The target is glutathione transferase GstA from Alphaproteobacteria: MSGLTLYYAPGACSQAPHIVLHETGLAHSSVPVDLRAKTTADGGDYLAINPKGAVPALALDNGEVLTENAVILQYIGDRAALGDMLPLLGDFRRYRVLEWVNFITTDLHKSFGPLFRPDASDDVKSFTKALVSDKLDYVEREFKGPYLMGKDITLPDAYLFVITGWAEKFLGLDRWPRLAEFRETMKQRPSVQEVLAVEKRRQEASAR

The starting design is a 71-residue minibinder: QHYTYEERKQRSYEKWSAYLRKKGHNEFADYLAGSDLSDMEKFVKIHAFFMKNGLDKDARKFIEYLLQNLS

Backbone model:
């Protein structure tokens, strides 16, 4: 049983690889990071682990540290080698899975940026919400159900769960009933329940 | 014709500046034309103008246009 260590922060995109680690059954531990202080929960220097100062980071049992959410998701899928959440090399469906992961990374995730900035003006936030809403309309139209790509969970579903959690917070989900139902489906999975509980416990500890 | 990202932004602004004038919003269009705002800042202002004035259909058309032409 090899140990992987996921560095995460509650509510950040690191939630996606955390869900996939639980879905795949890979042995791991998770270490919360204070993104403002750039410290791990035990007071260590997070920049010594990931010089970019972002989450997620995945420390491997061979001493390597992987960064970038999309790459970490692909690594976990391949490490598990089950062929379900990420089709194996040689299966064309693998590229459709990765295509969705890349779209979520570059188009959806980055579009939320201004909503996380407390100093952004109301006009900037309103404009950002309108842009994000149009991109979510595209996802709603392409959504196969009960998961993004059909009857089986795949890597992009874990990331989409993060994105739709942000969408629920900033926009509500009334406009996107299929994505709202998707969130309820995902919340019934033990992987999602465990990750949300871990993050809630960490947030309660940090809030004092 | 293939336009650069910066050219597509400028052309988008020109289209919507003309639209504002066609709809009788000349004072606002003049404000934008005389400003030092970047094209992206002007887009934020145009959207805010539509929202403030209850022009929700124009706001949505504007956002759809930008996503189709700046992607």
């Amino acid at each position: 049983m090899s140990g992987l260590t996921l560095y995460y922060a509650p509510g950040a995109c690191s939630q996606a690889p955390h869900i996939v680690l639980h879905e795949t059954g890979l042995a791991h531990s998770s270490v919360p990071v204070d993104l403002r202080a750039k410290t791990t929960a035990d007071g260590g220097d997070y920049l010594a682990i990931n010089p970019k100062g972002a989450v997620p980071a995945l420390a491997l049992d061979n001493g390597e540290v992987l960064t970038e959410n999309a790459v970490i998701l692909q690594y976990i899928g391949d490490r598990a080698a089950l062929g379900d959440m990420l089709p194996l090399l040689g299966d064309f469906r693998r590229y459709r899975v990765l295509e969705w992961v890349n779209f979520i990374t570059t188009d959806l995730h980055k579009s939320f940026g201004p909503l996380f900035r407390p100093d952004a003006s109301d006009d900037v936030k309103s404009f950002t919400k309108a842009l994000v809403s149009d991109k979510l309309d595209y996802v709603e139209r392409e959504f196969k159900g009960p998961y993004l790509m059909g009857k089986d969970i795949t890597l992009p579903d874990a990331y989409l769960f993060v994105i739709t959690g942000w969408a629920e917070k900033f926009l509500g989900l009334d406009r996107w009933p299929r994505l709202a139902e998707f969130r309820e489906t995902m919340k019934q999975r033990p992987s999602v329940q465990e990750v949300l509980a871990v993050e809630k416990r960490r947030q309660e500890a940090s809030a004092r | 014709q293939h336009y650069t990202y910066e050219e597509r932004k400028q052309r988008s602004y020109e289209k919507w500046s003309a639209y504002l004038r066609k709809k009788g919003h000349n004072e606002f269009a003049d404000y934008l034309a005389g400003s030092d705002l970047s094209d992206m800042e002007k887009f934020v202002k145009i959207h805010a103008f539509f929202m403030k004035n209850g022009l929700d259909k124009d706001a949505r058309k504007f956002i759809e246009y930008l996503l189709q032409n700046l992607s």

The site lies mainly along one target helix, where hydrophobic Val124, Phe127, Ala130 and Leu131 sit between Asp123 at one end and Asp134 and Lys135 at the other. The binder faces it with helices 3 and 4. Every residue numbered above 71 here is the target's, and the rest are the binder's. All structures and outcomes are model predictions, so experiments might show something different. Each candidate is made from and compared with the baseline, the best design so far.

Does R60Y strengthen or weaken the complex with the target?

Prediction: It weakens it greatly. Arg60, on binder helix 4, forms a salt bridge with target Asp137 while lying near the like-charged Arg175. Tyrosine loses the bridge and only grazes Asp134, although binder Met40 gains packing on Phe127. A rigid, neutral ring may suit this charged edge less than a flexible, positive side chain.

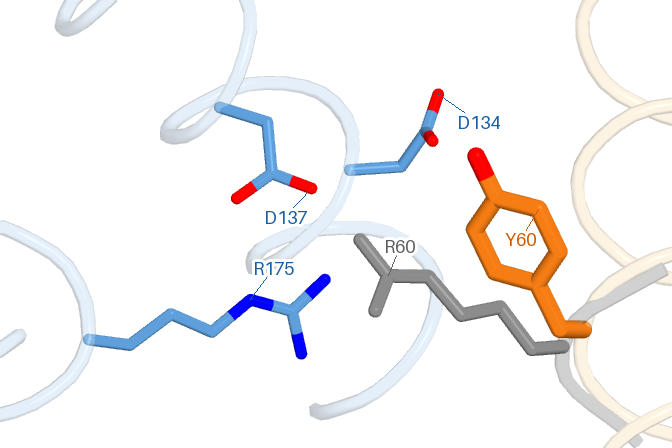
R60Y is shown with the old side chain in gray, the new one in orange, and target Asp134, Asp137 and Arg175 in blue. These views use one predicted model apiece and draw its polar contacts as dashes; the text follows the consensus of the predictions, so the two can differ.

What is the net effect on binding of H47Q+E64R?

Prediction: A large net loss. His47, on binder helix 3, rests against target Ser126, Phe127 and Ala130, while Glu64 on helix 4 lies near Asp134. The candidate cannot be placed reliably on the target, so its contacts offer no explanation, and neither substitution can be blamed alone.

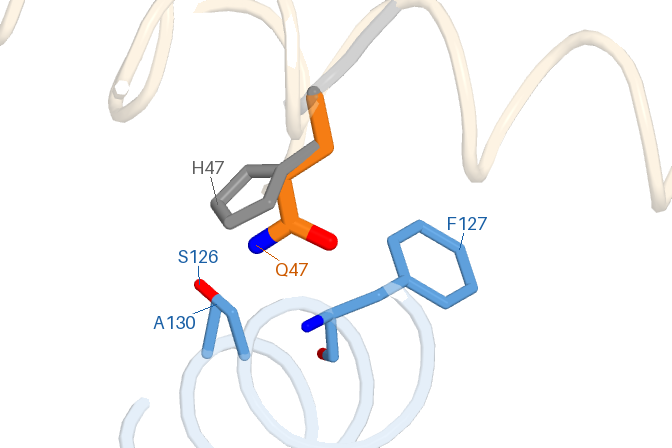
H47Q is laid onto the baseline's pose beside target Ser126, Phe127 and Ala130.

Would the binder bind better or worse after H47T?

Prediction: Much worse. Again no dependable arrangement emerges, and this time only His47 has changed. Threonine is short and branches close to the backbone, so it probably cannot cover the surface that the histidine ring spans from Ser126 to Ala130.

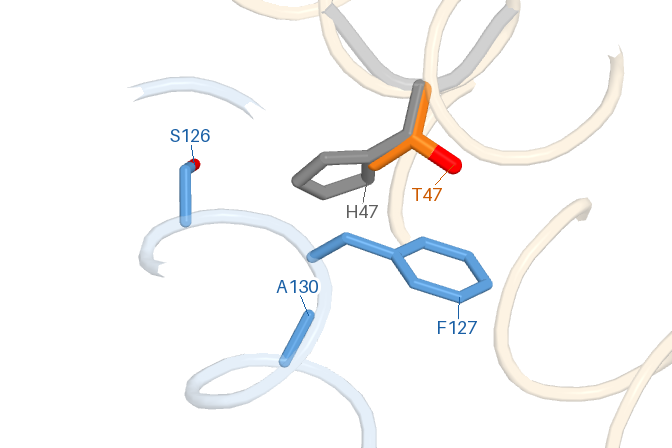
H47T is laid onto the baseline's pose beside target Ser126, Phe127 and Ala130.

Does K45Y+H47M strengthen or weaken the complex?

Prediction: It weakens it greatly. Binder Lys45, on helix 3, only brushes target Asp123 in the baseline, and the candidate's placement is uncertain. Methionine is hydrophobic but, like glutamine and threonine, has no ring. That suggests a need for a flat side chain at position 47, although K45Y may share the blame.

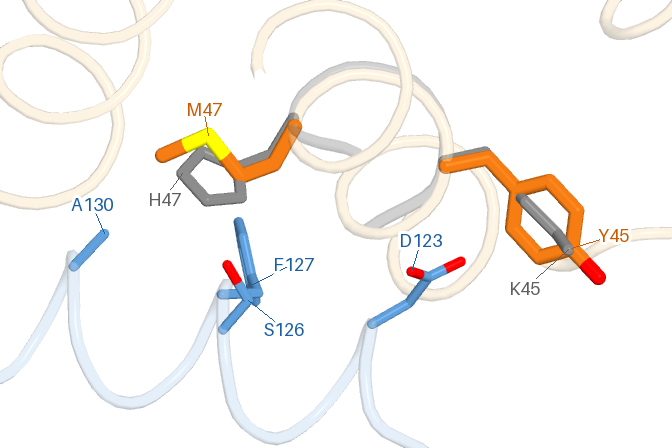
K45Y+H47M is laid onto the baseline's pose beside target Asp123, Ser126, Phe127 and Ala130.

What is the net effect on binding when the baseline takes on F43I?

Prediction: A large net loss. Phe43, on binder helix 3, lies against target Phe127, and so does isoleucine. The candidate even gains a salt bridge from Lys45 to Asp123 and packing of Ile63 on Asp134, so the contacts do not explain the result. Perhaps two aromatic rings fit together in a way isoleucine cannot imitate.

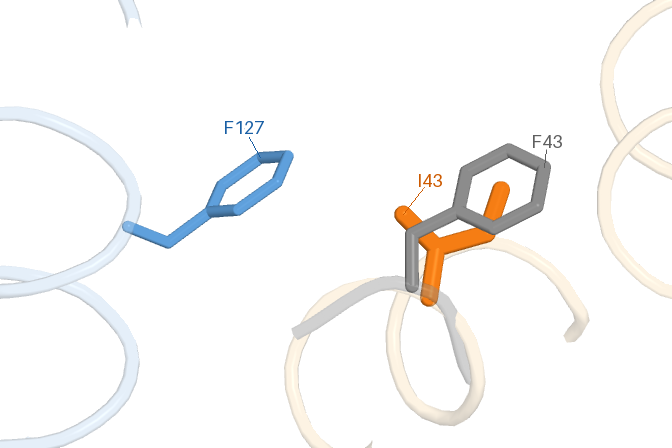
F43I is shown with target Phe127.

Would the binder bind better or worse after R60K?

Prediction: Neither, it should be similar. Lysine stays near target Arg175 and gives up the salt bridge to Asp137. That bridge therefore seems dispensable, and tyrosine's earlier cost more likely reflects its shape or missing charge. The baseline keeps Arg60.

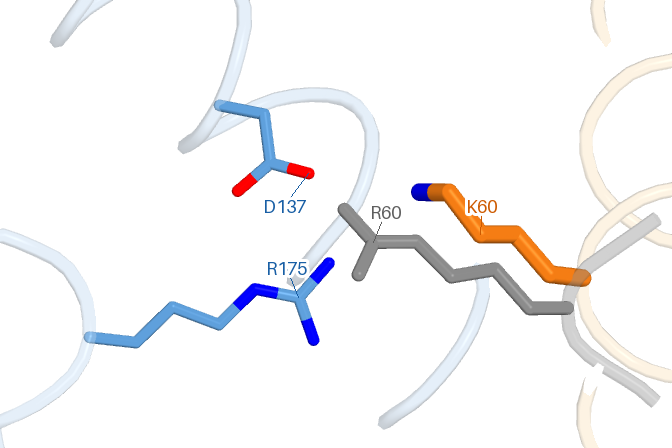
R60K is shown with target Asp137 and Arg175.

Does F62V+L67F strengthen or weaken the complex?

Prediction: It weakens it greatly. On binder helix 4, Phe62 only skims target Phe127, while Leu67 sits against Leu131, Asp134 and Lys135. The candidate has no trustworthy docked position. A ring at 67 may crowd the site, or a smaller residue at 62 may loosen the binder's own core, but these possibilities cannot be separated.

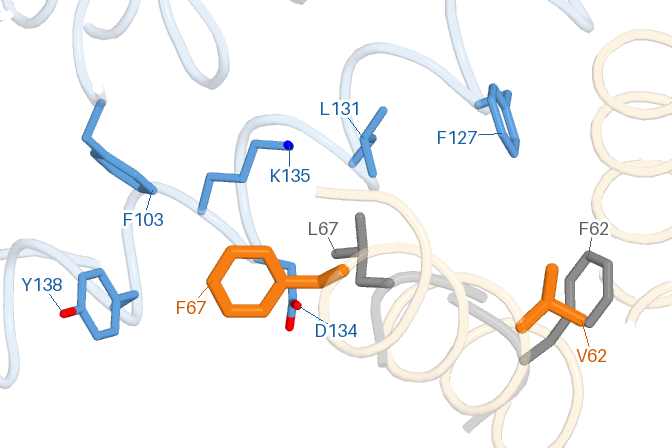
F62V+L67F is shown with target residues including Phe127, Leu131, Asp134 and Lys135.

What is the net effect on binding of E64H?

Prediction: A net gain. Binder Glu64 holds a negative charge near target Asp134, whereas histidine hydrogen-bonds to that aspartate and packs against it. Replacing repulsion with a polar partner probably explains the gain, which comes despite the loss of the bridge from Arg60 to Asp137. This candidate becomes the baseline.

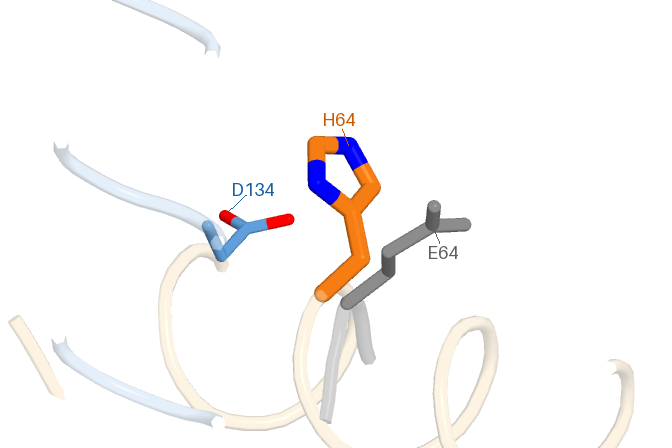
E64H is shown with target Asp134.

Would the binder bind better or worse after V44H+L67V?

Prediction: Much worse. Val44, on binder helix 3, nestles among target Asp123, Val124 and Phe127, and Leu67 reaches Leu131, Asp134 and Lys135. With both replaced, the docking is too uncertain to interpret. Histidine may be too large or polar for the first spot, and valine too short for the second.

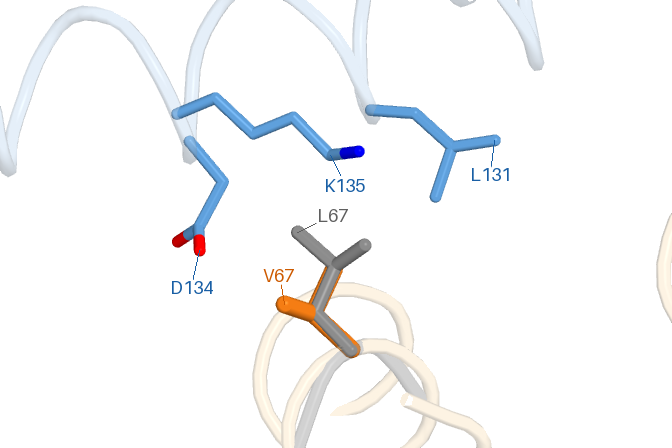
L67V is laid onto the baseline's pose beside target Leu131, Asp134 and Lys135.

Does L66K+L67V strengthen or weaken the complex?

Prediction: It weakens it. Leu66, on binder helix 4, leans on target Phe127, but lysine finds no lasting partner. Val67 keeps Leu131 and loses Asp134 and Lys135. New packing of Met40 on Phe127 and Ile63 on Asp134 apparently fails to compensate, and either substitution could be responsible.

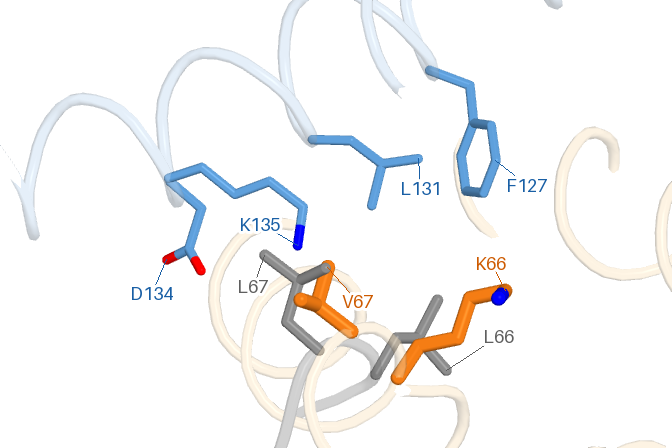
L66K+L67V is shown with target Phe127, Leu131, Asp134 and Lys135.

What is the net effect on binding when the baseline takes on I63L?

Prediction: A large net loss. Ile63, on binder helix 4, meets target Phe127, Ala130 and Leu131 at the hydrophobic center of the site. With leucine, no reliable complex emerges. The two side chains are equal in size, so the position of the branch probably matters.

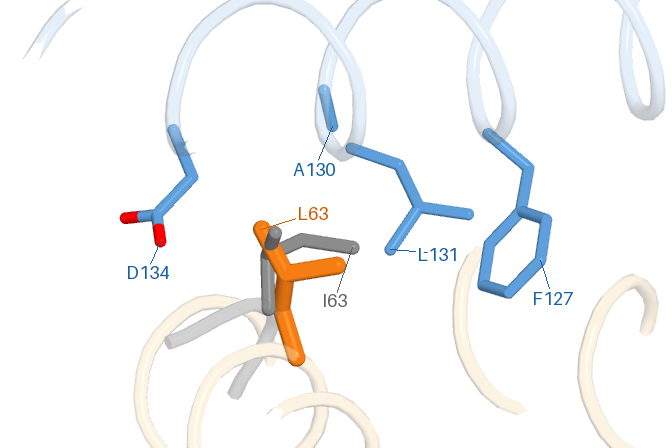
I63L is shown with target Phe127, Ala130, Leu131 and Asp134.

Would the binder bind better or worse after I63A?

Prediction: Much worse. Alanine still touches target Ala130 but no longer reaches Phe127 or Leu131, probably leaving a gap. Taken with leucine, this suggests that position 63 needs both the bulk and the shape of isoleucine.

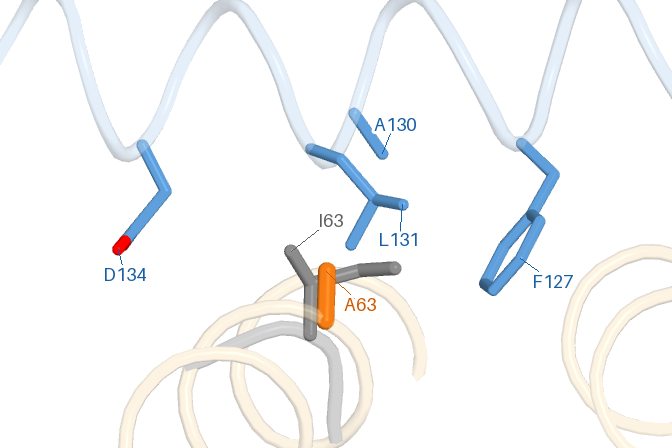
I63A is shown with target Phe127, Ala130, Leu131 and Asp134.

Does G34K strengthen or weaken the complex?

Prediction: It does neither. Position 34 is on binder helix 2, where neither glycine nor lysine keeps up any contact with the target. The added charge presumably has little to act on, and the baseline retains Gly34.

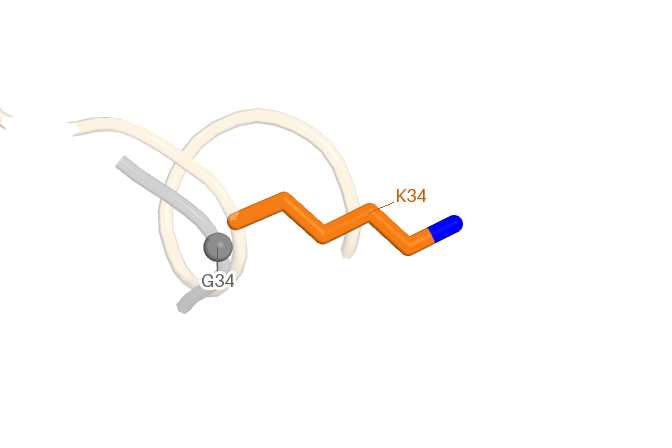
G34K is shown with no target residue close enough to draw.

What is the net effect on binding of M40L+K52H?

Prediction: A large net loss. On helix 3 of the baseline, Met40 grazes target Phe127 and Lys52 forms a salt bridge with Asp123. Leu40 makes no persistent contact, and His52 only brushes Asp123. Histidine is mostly uncharged at neutral pH, so the lost ion pair is a plausible cause, though M40L may contribute.

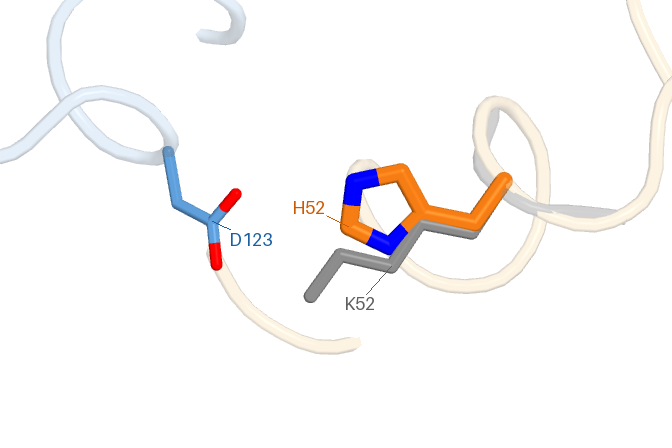
K52H is shown with target Asp123.

Would the binder bind better or worse after H47F+L67N?

Prediction: Better. Binder Phe47 covers target Ser126, Phe127 and Ala130 as histidine does, consistent with a preference for a ring. Asn67 still packs against Lys135 and adds hydrogen bonds to Asp134, Lys135 and the backbone of Leu131. Its amide can both donate and accept, which may suit this polar end better than leucine. Elsewhere, Ile63 gains contact with Asp134 and Ala48 loses contact with Asp123. Neither substitution can be credited alone, and both join E64H in the baseline.

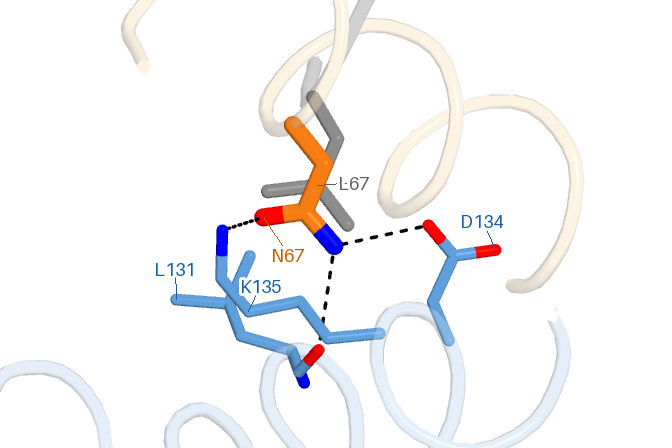
L67N is shown with target Leu131, Asp134 and Lys135.

Does V44G strengthen or weaken the complex?

Prediction: It weakens it greatly. Valine's packing on target Asp123, Val124 and Phe127 dwindles to faint contact with Asp123 and Phe127. Binder Glu41 now engages Ser121 and Val124, and Lys45 pairs with Asp123, while His64 stops packing on Asp134 and Arg60 leaves Arg175. The binder may shift to fill the gap, and glycine may also destabilize helix 3.

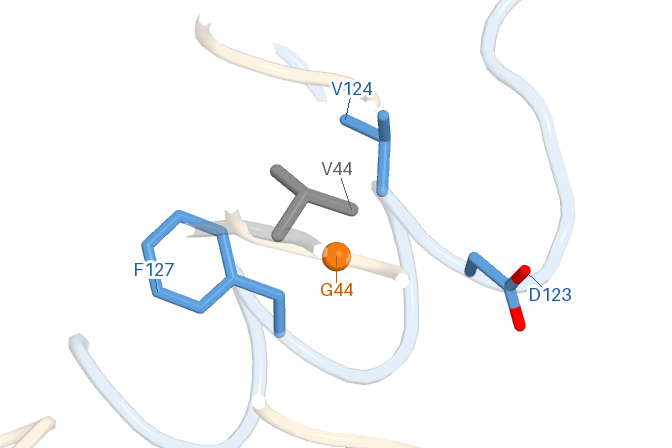
V44G is shown with target Asp123, Val124 and Phe127.

What is the net effect on binding of V44Y?

Prediction: A large net loss. Tyrosine keeps valine's contacts with target Val124 and Phe127 but loses Asp123, which forms a salt bridge with binder Lys45. These modest changes explain little by themselves. Alongside glycine and histidine, however, tyrosine points to a space sized for a compact hydrophobic side chain.

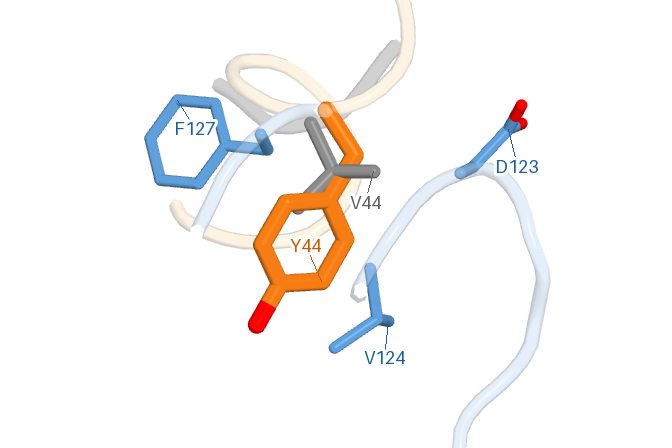
V44Y is shown with target Asp123, Val124 and Phe127.

The best design overall carries H47F+E64H+L67N and is predicted to bind far better than the start: QHYTYEERKQRSYEKWSAYLRKKGHNEFADYLAGSDLSDMEKFVKIFAFFMKNGLDKDARKFIHYLNQNLS

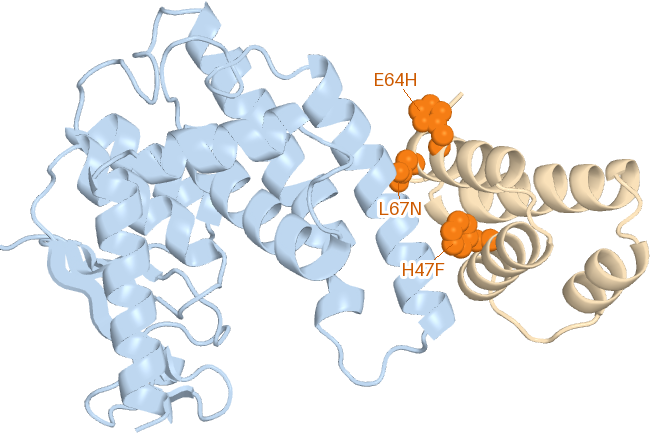
The final complex is shown with the target in pale blue, the binder in pale orange, and the side chains that differ from the start as orange spheres.

For this target, the predictions favor a closely fitted hydrophobic cluster around its Phe127. The binder supplies aromatic rings at 43 and 47, a compact valine at 44, isoleucine at 63 and leucine at 66. Toward target Asp134 and Lys135, they favor hydrogen-bonding side chains: histidine at 64 and, at least together with Phe47, asparagine at 67. Binder Ser71 also hydrogen-bonds to Lys135 in the final model, and arginine and lysine serve about equally at 60.

The predictions argue against an acidic side chain beside target Asp134, tyrosine at binder position 60, removing the ring at 43 or 47, making 44 much smaller or larger, and shortening or rebranching 63. Paired substitutions also suggest caution about placing a charge at 66, putting valine or phenylalanine at 67, or replacing Met40 and Lys52. Around Phe127, even an exchange between similar hydrophobic residues can carry a large predicted cost.